Side-chain substitutions at an antibody interface with CinA

The site on damage-inducible protein CinA from Alphaproteobacteria posed a problem of mixed chemistry. Its helices presented lysines and an arginine among acidic and nonpolar side chains, while a neighboring strand offered backbone groups for hydrogen bonding. A binder had to accommodate these charges while fitting the carbon surface between them. All structures and binding effects described here were predicted by computation, and none was measured.

Target sequence: MLTSQKLSKKLLEACSNRNMKLLTAESCTGGLLSANITSVAGSSSVFSYGFICYTNESKSKFLNVSNKIINKFGAVSYQTVKQMLTGLCNQAETNTLTIAISGVAGPNRSEAKPVGLVFIGVKISSCKTEAIAELNFGNIERNKIQQKSVYEALKMSLNIIRDTSDYKL

Starting antibody Fv: VH: QVQLVESGPGLVQPSQSLSITCTVSGFSLDDYDVHWVRQSPGKGLEWLGVIDGIDFTKYNAAFISRLSITKDNSKSQVFFKMNSLQPNDTAVYYCDRENIYIYALDYWGQGTLVTVSA VL: DVLMTQSPLSLPVSLGDQASISCRSSQTSRYISDNNYLEWYLQKPGQSPKLLIYKNKPDPYGVPDRFSGSGSGTDFTLKISRVEAEDLGVYYCFQHNPTSYTFGGGTKLEIK

Predicted structure:
Amino acid sequence: MLTSQKLSKKLLEACSNRNMKLLTAESCTGGLLSANITSVAGSSSVFSYGFICYTNESKSKFLNVSNKIINKFGAVSYQTVKQMLTGLCNQAETNTLTIAISGVAGPNRSEAKPVGLVFIGVKISSCKTEAIAELNFGNIERNKIQQKSVYEALKMSLNIIRDTSDYKL
Amino acid sequence: QVQLVESGPGLVQPSQSLSITCTVSGFSLDDYDVHWVRQSPGKGLEWLGVIDGIDFTKYNAAFISRLSITKDNSKSQVFFKMNSLQPNDTAVYYCDRENIYIYALDYWGQGTLVTVSA
Amino acid sequence: DVLMTQSPLSLPVSLGDQASISCRSSQTSRYISDNNYLEWYLQKPGQSPKLLIYKNKPDPYGVPDRFSGSGSGTDFTLKISRVEAEDLGVYYCFQHNPTSYTFGGGTKLEIK
């Protein structure tokens, strides 16, 4: 069941009203964010494409995330999510909202990071406006971590759009 | 228009449980987080817990052993339950909406006074 | 656990004075890359608290521009450039962080 369709509808309306496009990069959510967004009729006017960069190699290959950054800080880190956003923005048209998610799917044991640690980033391509959150959902079921990640990513997206437009006020 | 209204028992005996219902209107509980805050003469405002749009909860560590927050989206109601009340739990209890666009508690209920008899 | 310390506890003023209220947290939180998610609430006698400031910005709906917020990290300040009678009441700061939602102890703004 897709649990965040109402927030997705609000986000798509906010983007459409601003002629803003939407791109995603997902790791631990496996496409669930994009599925929530596309479950809303008419989403194709706003959402263009997303990446499911589930492995470290795919983050480097498709989003230009540095192997040095992944080796030093891990795939689940502020630094990796920041580079995932940069990779999206480098491909994006102007006025594009980009969303990146990386959380504990724990592929590297040397990171010793807890289940439920998730980094979520949002950035508007034509602005310096950016927000990256470190979230700890605790040791809960994998599907609940994914659902909470999507919920928080949609909230952060709505928040960042409010901060960048005076006509919202 | 956005409104939150708390409905509680008024008077509670020591060691009993408190149940308060927050009825909301003007927004969907699927989309907004609802926080609970109490205010007592000796302690001011005290954050108790939150339930989000997808039913995840977080509680103040001091209350986690006796506090439960649930909701029913179809009735637009949030339910606050706290066990083992003592006289120092006497307070005005509020439910508050977190605004998803600004991350702030933009609407508060009028509050409901709960008195725990001595 | 995070402690939010407000000072002063009571601030007597004359109308027209400038007023300044301090809020200090015992530690910064790691929630969103900017640690400026601190709110200020005003509670007038007999009323529920009302949102006054979020992210150092006054709420544009009904909050005068004589109110301003500043600060980051652990130290935050609310300023009122010219106090009016309607500004009297108790001011609370609130750290808006999922790991440590915490109110300050309050500051009563009153006529001396």

Antibody residues carry the prefix H: (heavy chain) or L: (light chain) and are numbered sequentially along each chain; unprefixed residues belong to the target. Each variant was made from, and compared with, the best design up to that point, called the parent.

For H:G53D/H:I54M, the prediction was a large drop in binding. In the parent's CDR-H2, the backbone of H:G53 hydrogen-bonded to Y151, and H:I54 lay against Q147, K148 and Y151. The variant could not be placed reliably on the target, so its contacts were unknown. Replacing glycine may have crowded or reshaped the loop, but that effect could not be separated from the change to methionine.

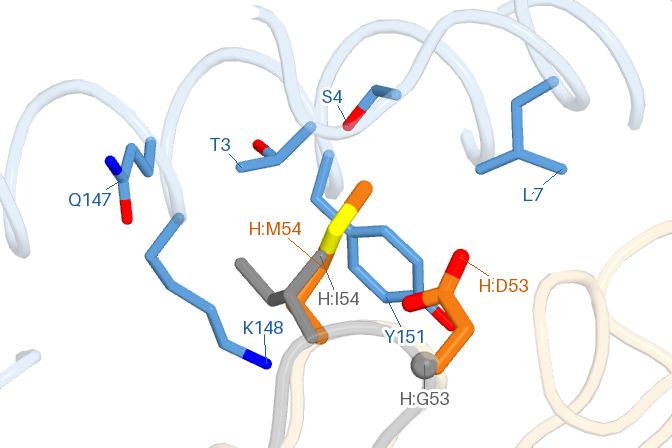
H:G53D/H:I54M overlaid on the parent's pose near Q147, K148 and Y151, with old side chains gray, new ones orange and target residues blue. Here and below, any dashes link polar atoms that lie close in one sampled model; the text counts only contacts that most of the models share.

With L:S33D, the modelled interaction was essentially unaffected. This CDR-L1 serine made a backbone-to-backbone hydrogen bond with I132 on the target strand, whereas the aspartate rested against E130. Neither losing that bond nor approaching another acid carried an evident cost, and the mutation was not kept.

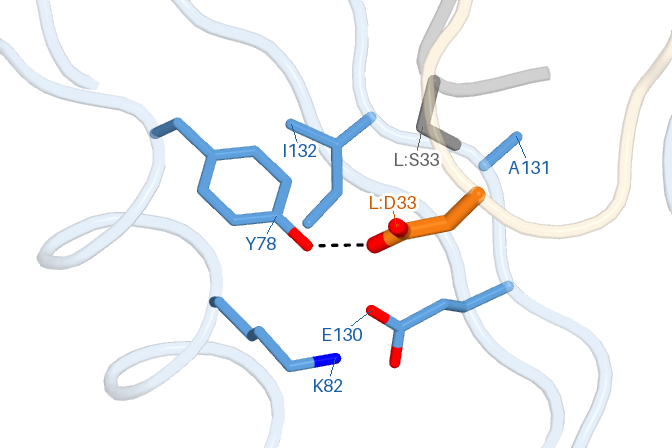
L:S33D with target residues E130, A131 and I132.

The predicted grip of H:D30E/L:Y31V was no tighter or looser than the parent's. In CDR-H1, glutamate preserved the salt bridge that H:D30 made with K6, though not its packing. In CDR-L1, tyrosine packing on L135 gave way to valine packing on A133. Each mutation retained the general character of its contact, which may explain why the pair was tolerated.

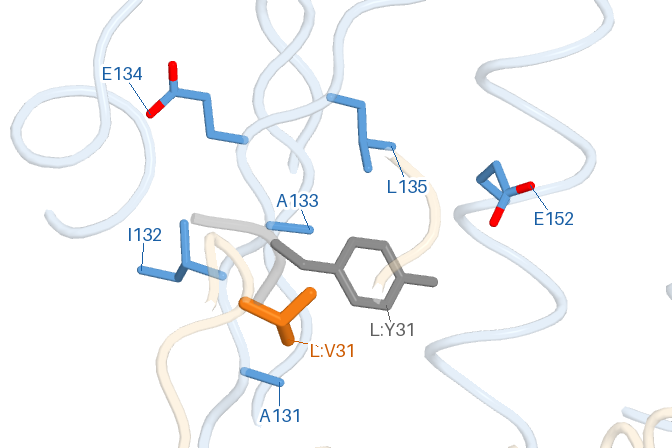
L:Y31V with target residues A133, E134 and L135.

L:R30L was expected to bind about as well as the parent. The CDR-L1 arginine formed a salt bridge with E134, which the leucine only grazed. That ion pair apparently contributed little, as is common where water competes for both charges.

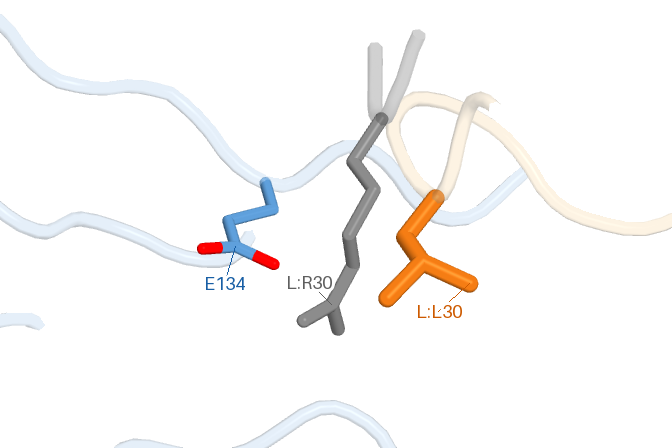
L:R30L with target residue E134.

The computed effect of H:F56D on binding was negative. The CDR-H2 phenylalanine covered I140, K144 and K148, whereas aspartate reached only K148, packing against it and forming a salt bridge. The new charge pair seemed a poor exchange for the broad ring. Lysines have long hydrocarbon stems, and together with I140 these probably made a patch better suited to a nonpolar partner.

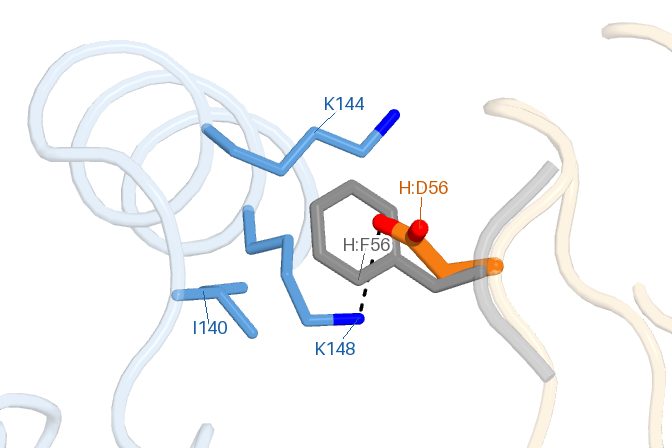
H:F56D with target residues I140, K144 and K148.

For H:D52S/H:F56G, predicted binding fell sharply. In the parent, H:D52 of CDR-H2 formed a salt bridge with K148 and packed on Y151, although it sat near the like-charged E152. The variant lacked both this carboxylate and the ring of H:F56, and no dependable model of its complex emerged. Removing both partners of K148 plausibly left the loop without an anchor, but their separate contributions were unresolved.

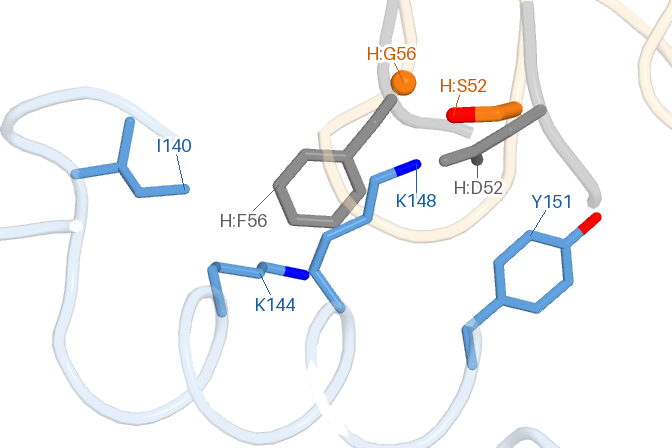
H:D52S/H:F56G overlaid on the parent's pose near I140, K144, K148 and Y151.

H:E98D left the modelled interaction about where it was. The CDR-H3 glutamate reached K155 in a salt bridge, while the shorter aspartate made no persistent target contact. H:I54 also lost its packing on Q147. The bridge may have been dispensable because H:D33 offered K155 another acidic partner.

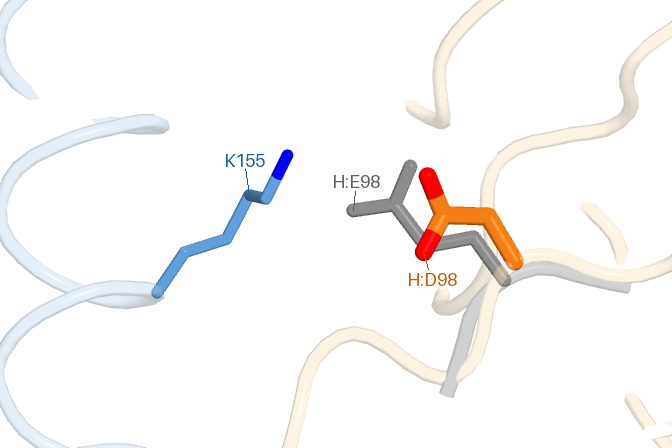
H:E98D with target residue K155.

The predicted grip of H:D52Y/L:K55R was far looser than the parent's. Tyrosine still packed on Y151 but gave up the K148 salt bridge, and the neighboring H:I54 and H:F56 lost contact with Q147 and I140, respectively. In CDR-L2, arginine kept the lysine's salt bridge with D163 and added a hydrogen bond to N159. The lost contacts clustered in CDR-H2, making H:D52Y the likelier cause, although it was not tested alone.

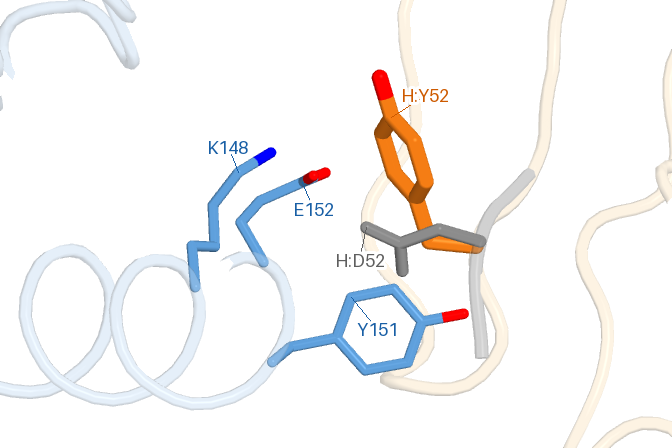
H:D52Y with target residues K148, Y151 and E152.

H:D33M was expected to be a worse binder than the parent. The CDR-H1 aspartate hydrogen-bonded to Y151 and formed a salt bridge with K155; methionine merely packed on K155. Elsewhere, the H:G53 backbone gained a hydrogen bond to T3, while H:I54 lost Q147 and H:Y103 lost its hydrogen bond to the M156 backbone. Nonpolar contact apparently could not replace a carboxylate that served both a hydroxyl and a positive charge.

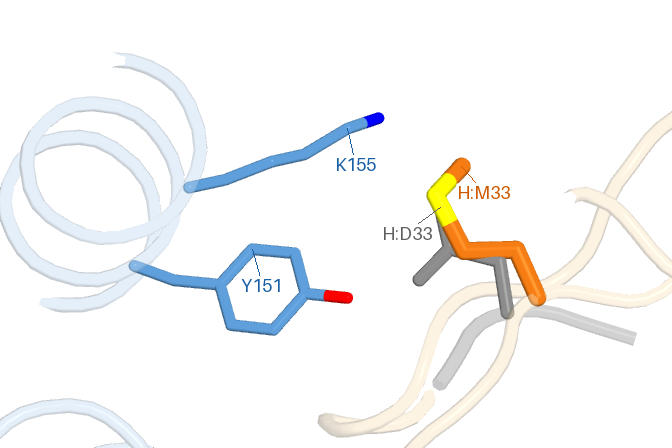
H:D33M with target residues Y151 and K155.

The computed effect of H:D52Y/L:Y61K was strongly negative. Tyrosine again kept Y151 but forfeited the K148 salt bridge, and the Q147 and I140 contacts again disappeared. L:Y61 in CDR-L2 had only brushed R162 and K168, and lysine there made no lasting contact. New contacts from H:D33 to Y151, H:G53 to T3 and L:Y31 to M156 did not compensate. A similar loss with a different light-chain partner strengthened the inference that H:D52Y was responsible, even though it removed a charge clash with E152.

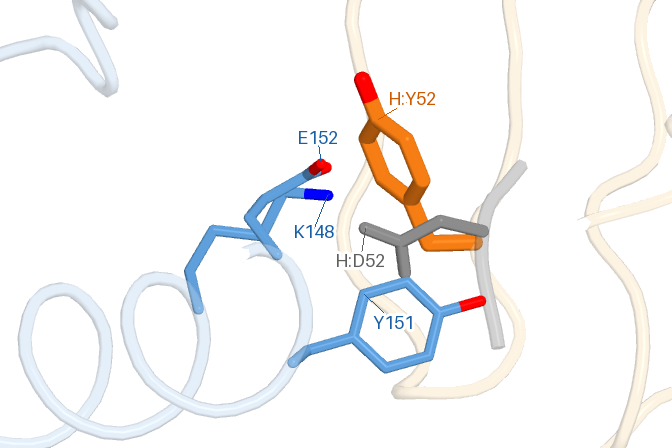
H:D52Y with target residues K148, Y151 and E152.

For H:I54A, predicted binding went down. Isoleucine spanned Q147, K148 and Y151, but alanine touched only Y151. H:F56 also lost I140, while L:T99 in CDR-L3 gained packing on N136. The bulk of isoleucine probably both covered the helix and helped position the nearby phenylalanine. The starting design remained the parent.

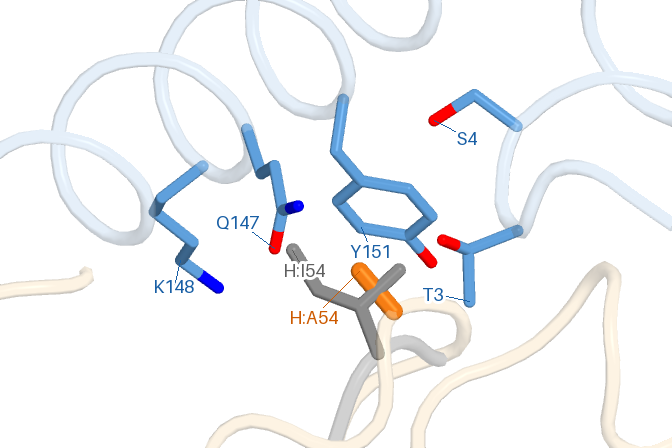
H:I54A with target residues Q147, K148 and Y151.

With H:D33E, the modelled interaction benefited. Glutamate retained the hydrogen bond to Y151 and the salt bridge with K155, and added packing on Y151, despite coming close to E152. The gain at T3 and the losses at Q147 and M156 matched those seen with H:D33M, so they were unlikely to explain the opposite outcomes. The position appeared to favor a carboxylate, with the extra methylene improving its fit against the tyrosine. This variant became the parent.

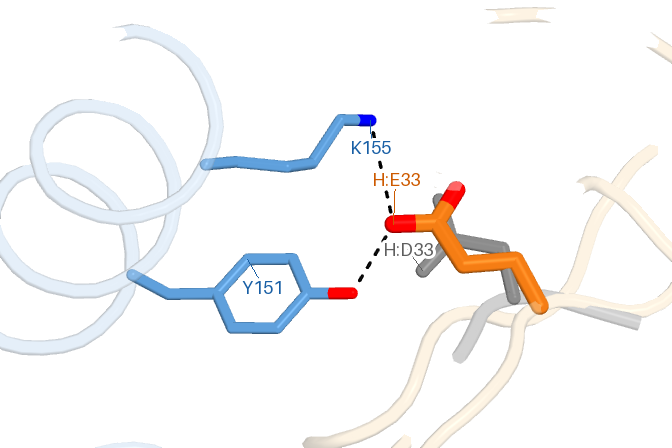
H:D33E with target residues Y151 and K155.

When L:S33D was made in this parent, the predicted grip was neither tighter nor looser. The backbone hydrogen bond to I132 was again lost, the aspartate only skimmed E130 and A131, and L:Y31 no longer packed on L135. This part of CDR-L1 seemed able to rearrange at little cost. The serine was retained.

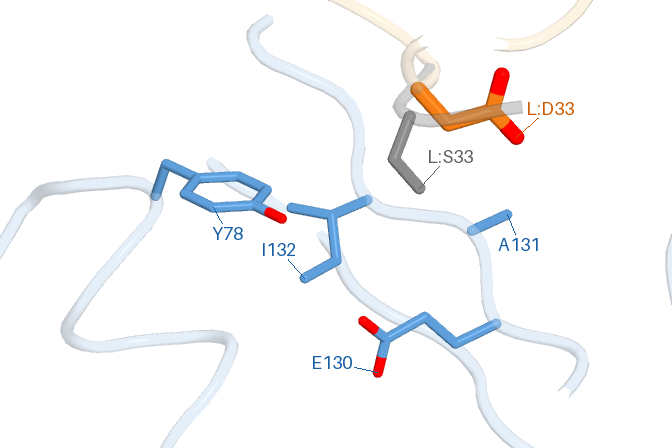
L:S33D with target residues E130, A131 and I132.

H:D31E/L:I32K was expected to be a better binder than the parent. H:D31 in CDR-H1, which had paired with K10 in the starting design, now made only glancing contact with K6 and K10. The longer glutamate packed on K10 and restored the salt bridge. In CDR-L1, lysine packed on Y78, whereas isoleucine had rested on A131 and A133. Elsewhere, H:Y101 gained packing on L169 and L:P98 on L135, while hydrogen bonds from H:Y101 to K10 and between the L:Y31 and E134 backbones were lost. Longer reach may have helped at either position, but neither mutation was isolated. Both were carried forward.

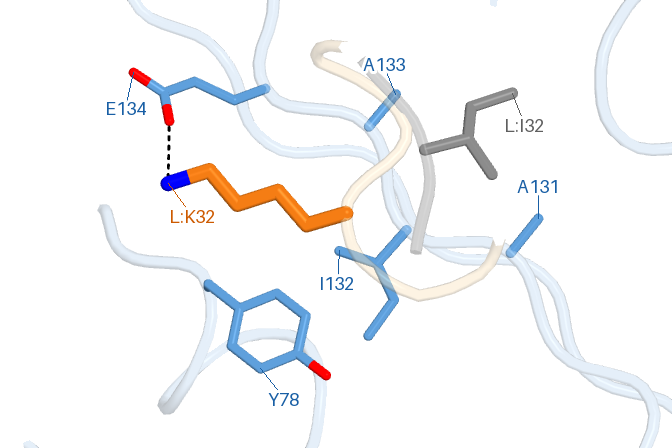
L:I32K with target residues Y78, A131 and A133.

The computed effect of H:Y103I was positive. In the parent, this CDR-H3 tyrosine packed on K155 and N159 and once more hydrogen-bonded to the M156 backbone. Isoleucine kept the packing without the bond. H:K58 gained a hydrogen bond to the N136 backbone, L:R30 packed on L135, and L:P98 moved from L135 to E134, while H:G53 lost its bond to Y151. The smaller side chain may have let the antibody settle differently, although the local contacts alone did not explain the gain. The mutation was kept.

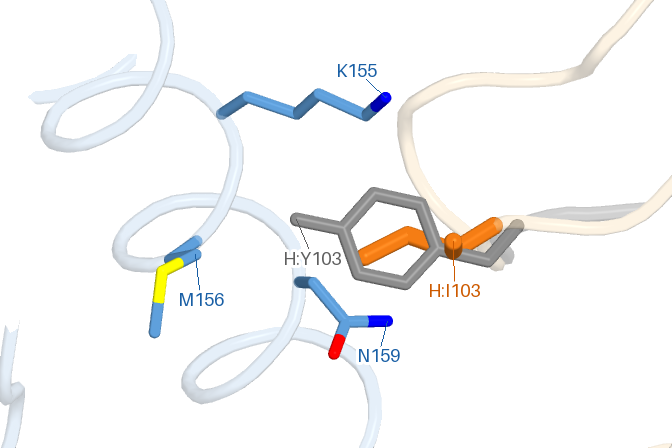
H:Y103I with target residues K155, M156 and N159.

The best design was therefore H:D31E/H:D33E/H:Y103I/L:I32K. It was predicted to bind far better than the starting antibody, and its interface was modelled with confidence.

Final antibody Fv: VH: QVQLVESGPGLVQPSQSLSITCTVSGFSLDEYEVHWVRQSPGKGLEWLGVIDGIDFTKYNAAFISRLSITKDNSKSQVFFKMNSLQPNDTAVYYCDRENIYIIALDYWGQGTLVTVSA VL: DVLMTQSPLSLPVSLGDQASISCRSSQTSRYKSDNNYLEWYLQKPGQSPKLLIYKNKPDPYGVPDRFSGSGSGTDFTLKISRVEAEDLGVYYCFQHNPTSYTFGGGTKLEIK

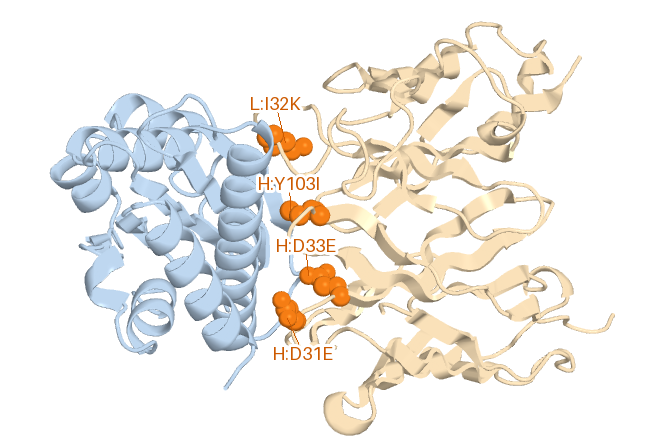
The final complex, with the target pale blue, the antibody pale orange and side chains differing from the start shown as orange spheres.

Overall, the predictions favored a binder built around the helix bearing K148, Y151 and K155. They favored carboxylates at H:33, preferably glutamate, to engage Y151 and K155, and at H:52 to pair with K148, even with E152 nearby. Beside these, they favored bulky nonpolar side chains at H:54 and H:56 to cover Y151, I140 and the lysine stems, and isoleucine over tyrosine at H:103. Glutamate at H:31, facing K10, and lysine at L:32, facing Y78, were supported only as a pair. The salt bridges from H:E98 and L:R30 appeared individually dispensable, and L:33 accepted either serine or aspartate. The changes to avoid, by these predictions, were removing the acid at H:33, shrinking H:54 and trading the H:56 ring for a small acid. Replacing H:D52 or H:G53 was also suspect, though both were changed only in combination with other mutations.